Mutating a minibinder against ribonuclease P protein component 1

The target is archaeal ribonuclease P protein component 1.

Target sequence: MHELTGLRVRVVLATDGGMIGMEGTVMNETRETLVIEDGHERIVPKRGTTFEFTLDDGSTSVLEGDAIAYRPEDRIKRAGDHRRRSRG

Starting binder sequence: SMEKKIKNIKESLEIAARVIIRQIRNGLIKEKTVKRKIRQFKRQIKYLKRKAKTPKTKALAKDAIKTIRKLIKRIKKAMKEYKALRALNQ

Modelled complex:
Amino acid sequence: MHELTGLRVRVVLATDGGMIGMEGTVMNETRETLVIEDGHERIVPKRGTTFEFTLDDGSTSVLEGDAIAYRPEDRIKRAGDHRRRSRG
Amino acid sequence: SMEKKIKNIKESLEIAARVIIRQIRNGLIKEKTVKRKIRQFKRQIKYLKRKAKTPKTKALAKDAIKTIRKLIKRIKKAMKEYKALRALNQ
Repeated sequence: MHELTGLRVRVVLATDGGMIGMEGTVMNETRETLVIEDGHERIVPKRGTTFEFTLDDGSTSVLEGDAIAYRPEDRIKRAGDHRRRSRG
Repeated sequence: SMEKKIKNIKESLEIAARVIIRQIRNGLIKEKTVKRKIRQFKRQIKYLKRKAKTPKTKALAKDAIKTIRKLIKRIKKAMKEYKALRALNQ
């Protein structure tokens, strides 16, 4: 299940208002965060954040970060291990 | 660029509002959560007023702020309608 890593993403709402309107590519995912690249890597908390993902067919899907923070993290995060090598 | 940021904020909040309204109408979001999200919209208005320095970005910010105020009004209307429906269905 490589569903999130590699997808185009936009932050459409966030507790930290400075993140609203951020867009980029999901480079990594942890239980609590997405790492999004937009020239620089940004660590974006899942909790309190609303994301719009662009799927492979070009359609979009909006997910509450709270909902993906409660999912078994093991179903998604393991698929992107090589992409986790990005570091600040 | 500030121009790109203003356009992205406007578009992002349009998407967020659509989702919030759908959640309200389907009973999937608590009123206090809606109020918290509206505060985030209001903070963006303050941010846009502060950051738009040139005549060009001021014009873009003014347009975005007008849109954000309409979005807040639509969200509040959806909440009012939902609460009225719940009161009738008790």

All structures and outcomes here are computed rather than measured, with each effect drawn from a comparison of modelled interfaces.

Swapping in N8Y+S12W+L13M+Q40S leaves a far weaker predicted binder than the parent, meaning the best design so far. In the parent, the first helix sets Asn8, Ser12 and Leu13 against target Gly21, Val12 and Ile20 respectively, while Gln40 on the second helix meets target Thr15. The mutant has no reliable placement on the target. Two new aromatic rings could crowd the interface, but the four mutations cannot be judged separately.

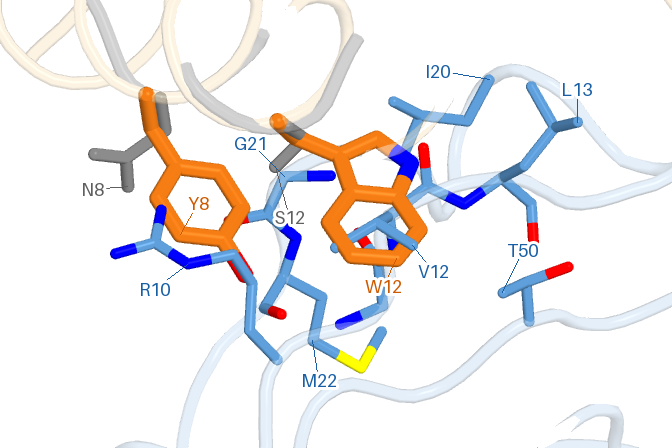
S12W and N8Y overlaid on the parent's pose near target Val12 and Gly21, with old side chains gray, new ones orange and target residues blue. Only one of the repeated predictions is pictured each time, with dashes for its possible hydrogen bonds; the text goes by what most predictions agree on, which may be fewer bonds.

The K4W+S12T+I15V+A16G mutant is predicted to associate far less readily than the parent. Binder Lys4 only grazes target Glu23, but Ser12, Ile15 and Ala16 all rest on target Val12. Reshaping all three may spoil that fit, and glycine also tends to loosen a helix. No dependable pose emerges.

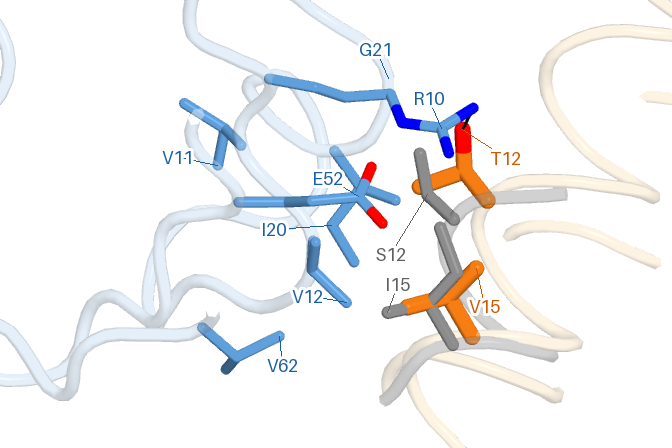
S12T and I15V beside target Val12, Glu52 and Val62.

Against the target, S12Y+Q44N is predicted to perform far worse than the parent, again without a convincing pose. Tyrosine needs much more room than binder Ser12 occupies beside target Val12. Asparagine is one carbon shorter than binder Gln44, which hydrogen-bonds to the backbone of target Gly17 and lies against target Ile20. Either change could matter.

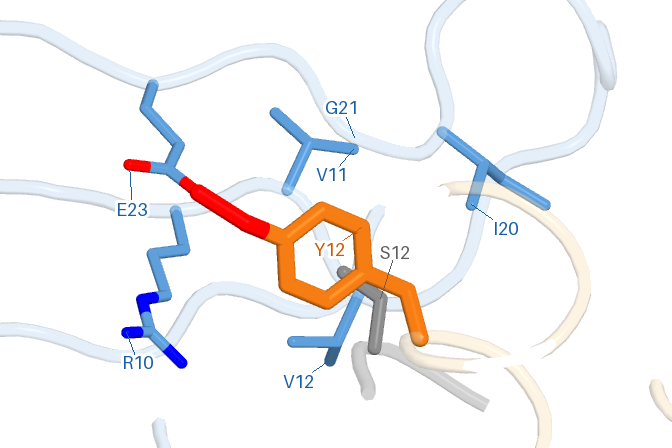
S12Y near target Val12, Ile20 and Gly21.

Introducing K4R+A17G+Q23N+L28E gives a stronger predicted binder, which becomes the parent. None of the four new residues holds a steady contact with the target. The binder even gives up the hydrogen bond from its Gln23 to target Glu64, along with the packing of its Glu11 on target Arg10. The contacts do not explain the gain, though they suggest that this hydrogen bond is dispensable.

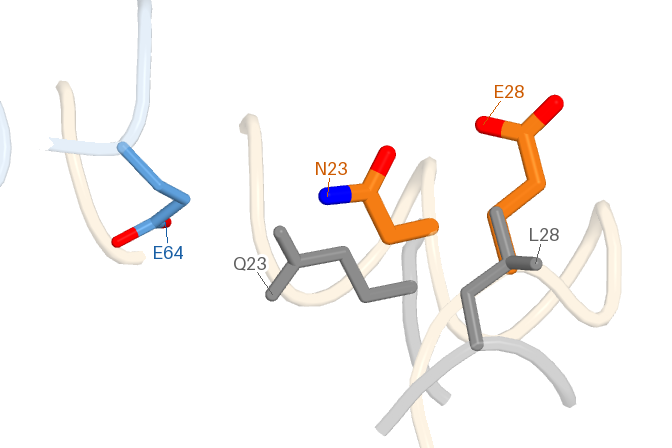
Q23N and L28E, shown with target Glu64.

The E11D+A16L mutant is expected to associate far less readily than the parent, and its position on the target is uncertain. Binder Glu11 forms a salt bridge with target Arg10, and aspartate keeps the charge but shortens the reach. Binder Ala16 sits against target Val12 and Leu13, where leucine may be too bulky despite its suitable hydrophobic character.

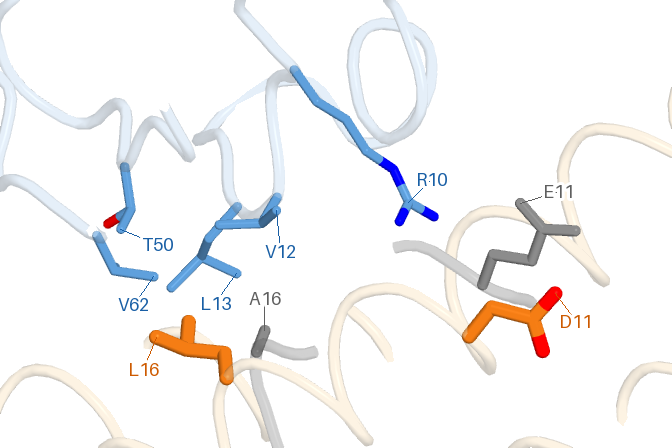
A16L and E11D near target Arg10, Val12 and Leu13.

V19A+K73R performs better than the parent in the prediction, and both mutations are carried forward. Binder Ala19 still touches target Val62, as valine did, while position 73 on the third helix has no steady target contact before or after. Alanine favors helices more than valine does and may allow a closer fit, but the credit belongs to the pair.

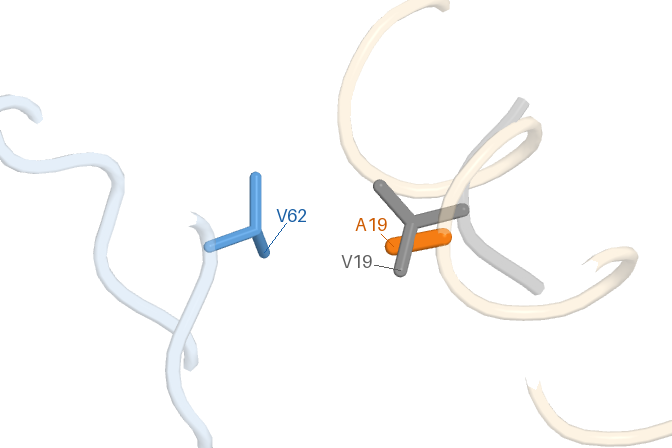
V19A beside target Val62.

With F41Y+R86E swapped in, the binder is predicted to bind more strongly, and this mutant becomes the parent. Binder Tyr41 keeps the ring contact that phenylalanine made with target Leu13, and position 86 remains out of steady contact. The gains appear elsewhere: binder Glu11 packs on target Arg10 again, and binder Gln40 now hydrogen-bonds to the backbone of target Ala14 and Thr15. A small shift in seating may be responsible, though neither mutation is tested alone.

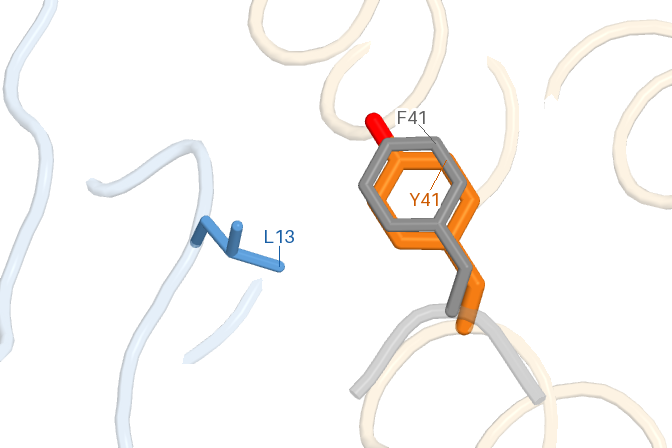
F41Y beside target Leu13.

The M2L+S12D+E28L+K66R mutant is predicted to associate much less readily than the parent and finds no reliable pose. Of these binder positions, only Ser12 has a steady target contact, which makes it the natural suspect. Aspartate would put a charge against hydrophobic target Val12, and burying a charge without a partner is costly.

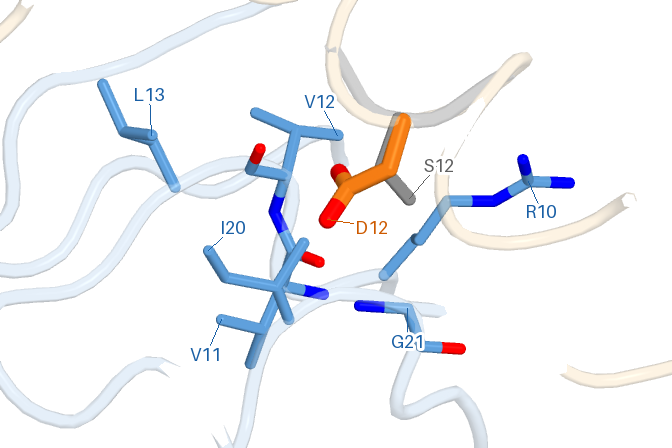
S12D overlaid on the parent's pose near target Val12, Leu13 and Ile20.

On this target, E11Q+I15E+Q40H+Q44H is computed to fare far worse than the parent. Binder Glu11 loses the charge that pairs with target Arg10. Binder Ile15, which lies on target Val12 and Glu52, becomes an acid facing a hydrophobic side chain and another acid. Histidines replace both binder glutamines beside target Ile20. With no trustworthy pose, these possible costs cannot be ranked.

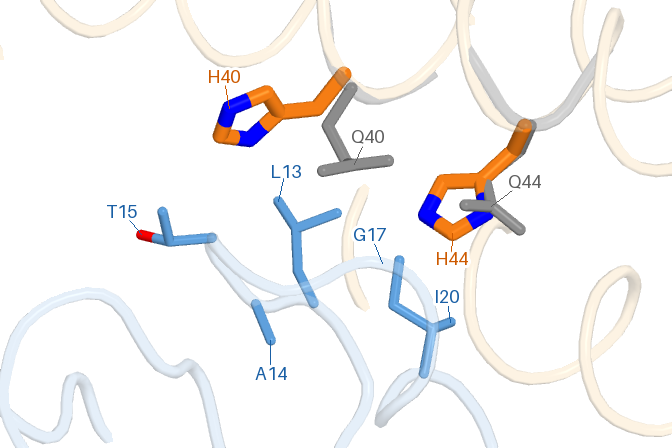
Q40H and Q44H overlaid on the parent's pose near target Ala14, Thr15 and Ile20.

Substituting S12T+I15T makes a far weaker predicted binder, with no settled placement. Both binder positions face target Val12. Threonine adds a branching methyl at position 12, while at position 15 it removes hydrophobic surface and adds a hydroxyl. Changes that look modest may be severe on a closely fitted patch.

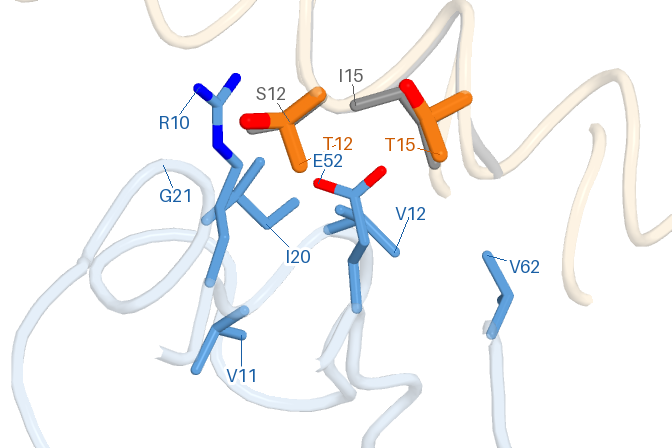
S12T and I15T overlaid on the parent's pose near target Val12 and Glu52.

The I15L+Q44H mutant should, by the prediction, associate far less readily than the parent. Leucine is as hydrophobic as binder Ile15 but branches differently, so it may fit poorly over target Val12 and Glu52. Histidine puts a rigid ring where binder Gln44 meets target Ile20. The modelled complex is too uncertain to show which matters more.

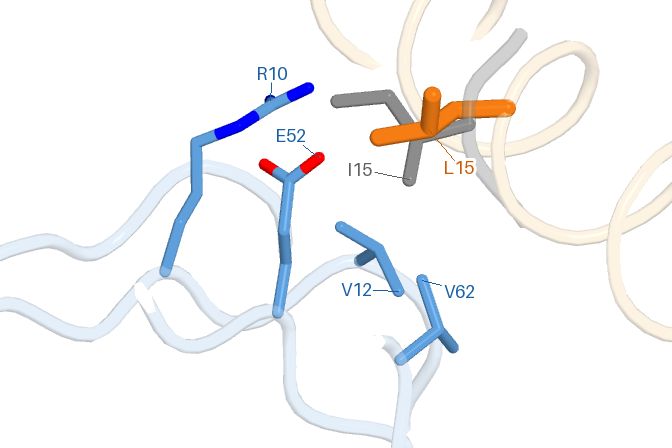
I15L near target Arg10, Val12 and Glu52.

Against the target, E11A+Q40N is predicted to perform far worse than the parent. Binder Ala11 only brushes target Arg10, and the salt bridge is gone. Binder Asn40 keeps its contact with target Leu13 and the backbone hydrogen bond to Ala14, but loses those with target Thr15 and Ile20. Binder Ala16 also leaves target Leu13, and binder Lys37 loses a hydrogen bond to target Thr50. Shortening two polar side chains appears to loosen both contacting helices.

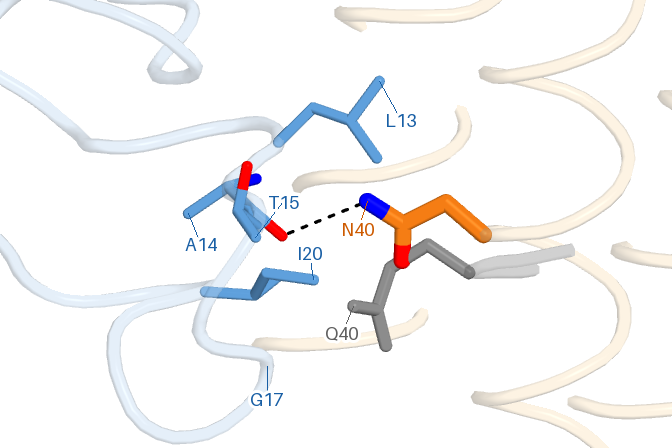
Q40N near target Leu13, Ala14, Thr15 and Ile20.

Swapping in S12T+L13Q leaves a much weaker predicted binder that lacks a credible pose. Binder Leu13 only skims target Val12, Leu13 and Ile20, though polar glutamine may suit those neighbors poorly. Threonine at binder position 12 recurs in another large loss, adding to the suspicion that there is little room beside target Val12.

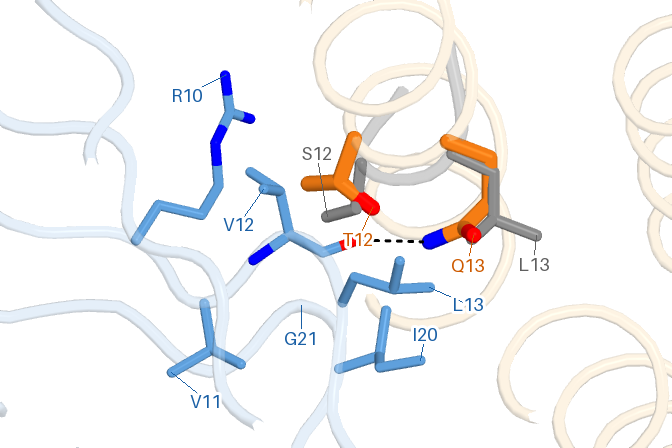
S12T and L13Q near target Val12, Leu13 and Ile20.

The R4N+N8Q+E11R+L13W mutant is modelled as associating far less readily than the parent, with no reliable placement. Arginine at binder position 11 would turn the attraction to target Arg10 into repulsion. Glutamine lengthens binder Asn8 against target Gly21, and tryptophan adds considerable bulk at binder position 13. Binder Arg4 had only glancing contacts with target Glu23 and Asp38.

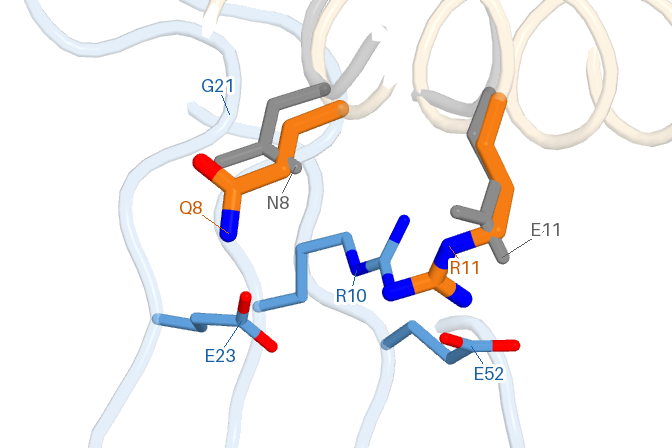
N8Q and E11R overlaid on the parent's pose near target Arg10 and Gly21.

L13A+Q44G+L71Q+L88A is predicted to perform on par with the parent, which is retained. Binder Ala13 has no steady target contact, Gly44 just reaches target Ile20, and positions 71 and 88 stay off the interface. Binder Gln40 trades its two backbone hydrogen bonds and its contact with target Ile20 for packing on target Ala14. Meanwhile binder Ile9 meets target Ile20, and binder Asn8 hydrogen-bonds to target Glu23. These new contacts may offset the losses, and neither binder Leu13 nor Gln44 appears essential.

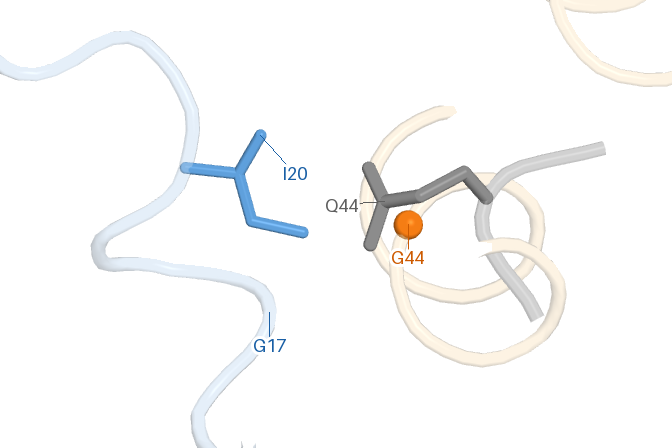
Q44G near target Gly17 and Ile20.

Introducing N8G+I20H gives a weaker predicted binder than the parent. Binder Ile20 scarcely touched target Leu13, whereas histidine hydrogen-bonds to target Thr50 and Glu64. However, binder Gly8 loses the contact with target Gly21, binder Glu11 no longer packs on target Arg10, and binder Ala16 leaves target Leu13. Binder Gln40 swaps its bond to the target Ala14 backbone for bonds to Thr15 and the Gly48 backbone. The added hydrogen bonds, and closer packing between the two chains' Leu13 residues, apparently do not repay the losses.

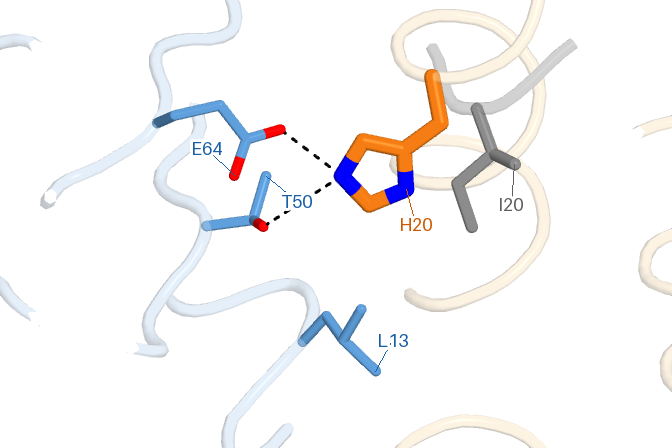
I20H near target Leu13, Thr50 and Glu64.

The K37Y+Q40M mutant is predicted to associate far less readily than the parent. Binder Tyr37 still lies on target Leu13 but lacks lysine's hydrogen bond to target Thr50 and salt bridge with Glu64. Binder Met40 rests on target Leu13, Ala14 and Thr15, yet cannot reproduce glutamine's backbone hydrogen bonds. Packing alone seems a poor substitute for these polar contacts.

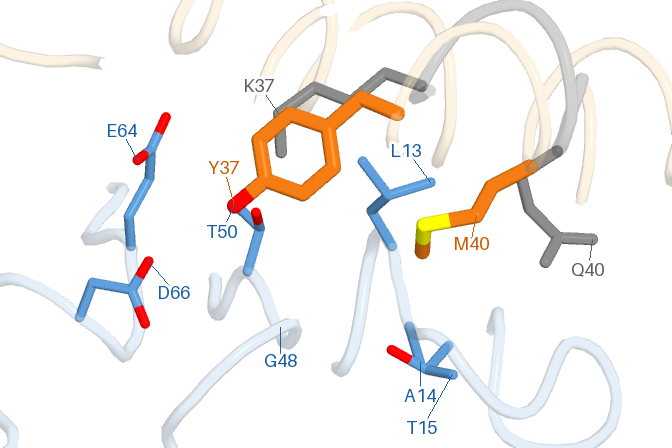
Q40M and K37Y near target Leu13, Ala14, Thr15, Thr50 and Glu64.

Against the target, E11D+S12R+Y41F+Q44Y is expected to perform far worse than the parent, and no dependable pose is found. The binder's acid facing target Arg10 is shortened, a long charged side chain confronts target Val12, and a large ring is placed by target Ile20. Phenylalanine at binder position 41 was compatible with earlier parents, so the other three mutations are likelier causes.

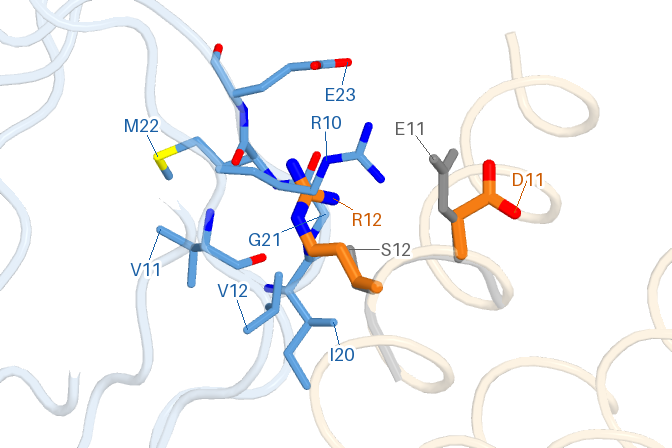
S12R and E11D overlaid on the parent's pose near target Arg10, Val12 and Gly21.

The best design overall carries K4R+A17G+V19A+Q23N+L28E+F41Y+K73R+R86E. It is predicted to bind far better than the starting design, with a confidently modelled interface.

Final binder sequence: SMERKIKNIKESLEIAGRAIIRNIRNGEIKEKTVKRKIRQYKRQIKYLKRKAKTPKTKALAKDAIKTIRKLIRRIKKAMKEYKALEALNQ

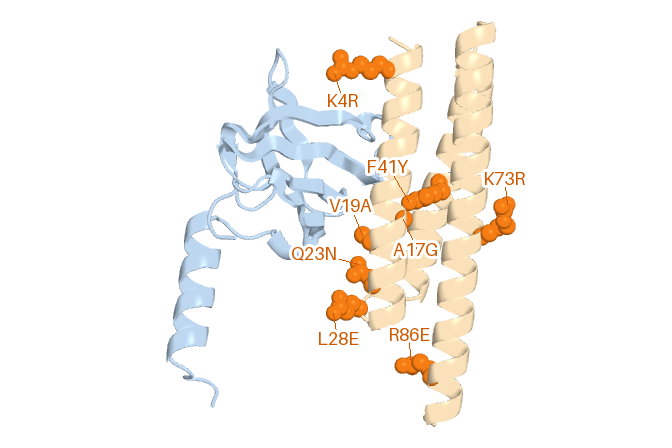
The final complex, with the target pale blue, the binder pale orange and side chains that differ from the start as orange spheres.

The predictions favor a close fit of the binder's first helix over the target strand bearing Val12 and Leu13. That means small Ser12 and Ala16, hydrophobic Ile15, and a long acidic Glu11 to pair with target Arg10. Binder Asn8 rests on target Gly21, and alanine suffices at position 19 against target Val62.

On the second helix, they favor side chains that both pack and make polar contacts. Binder Lys37 lies on target Leu13 while reaching Thr50 and Glu64, and binder Gln40 bonds to the backbone of target Ala14 and Thr15. An aromatic ring at binder position 41, tyrosine in the best design, also covers target Leu13. Binder positions 13 and 44 tolerate being made smaller together.

The changes to avoid are added bulk or charge at binder position 12, reshaping Ile15 or Ala16, shortening, neutralizing or reversing the acid at position 11, and trading the polar groups at 37 and 40 for packing alone. Because every mutant combines several mutations, these preferences are inferred from patterns. Each predicted improvement leaves binder Glu11, Ser12, Ile15, Ala16, Lys37 and Gln40 in place and changes the residues around them.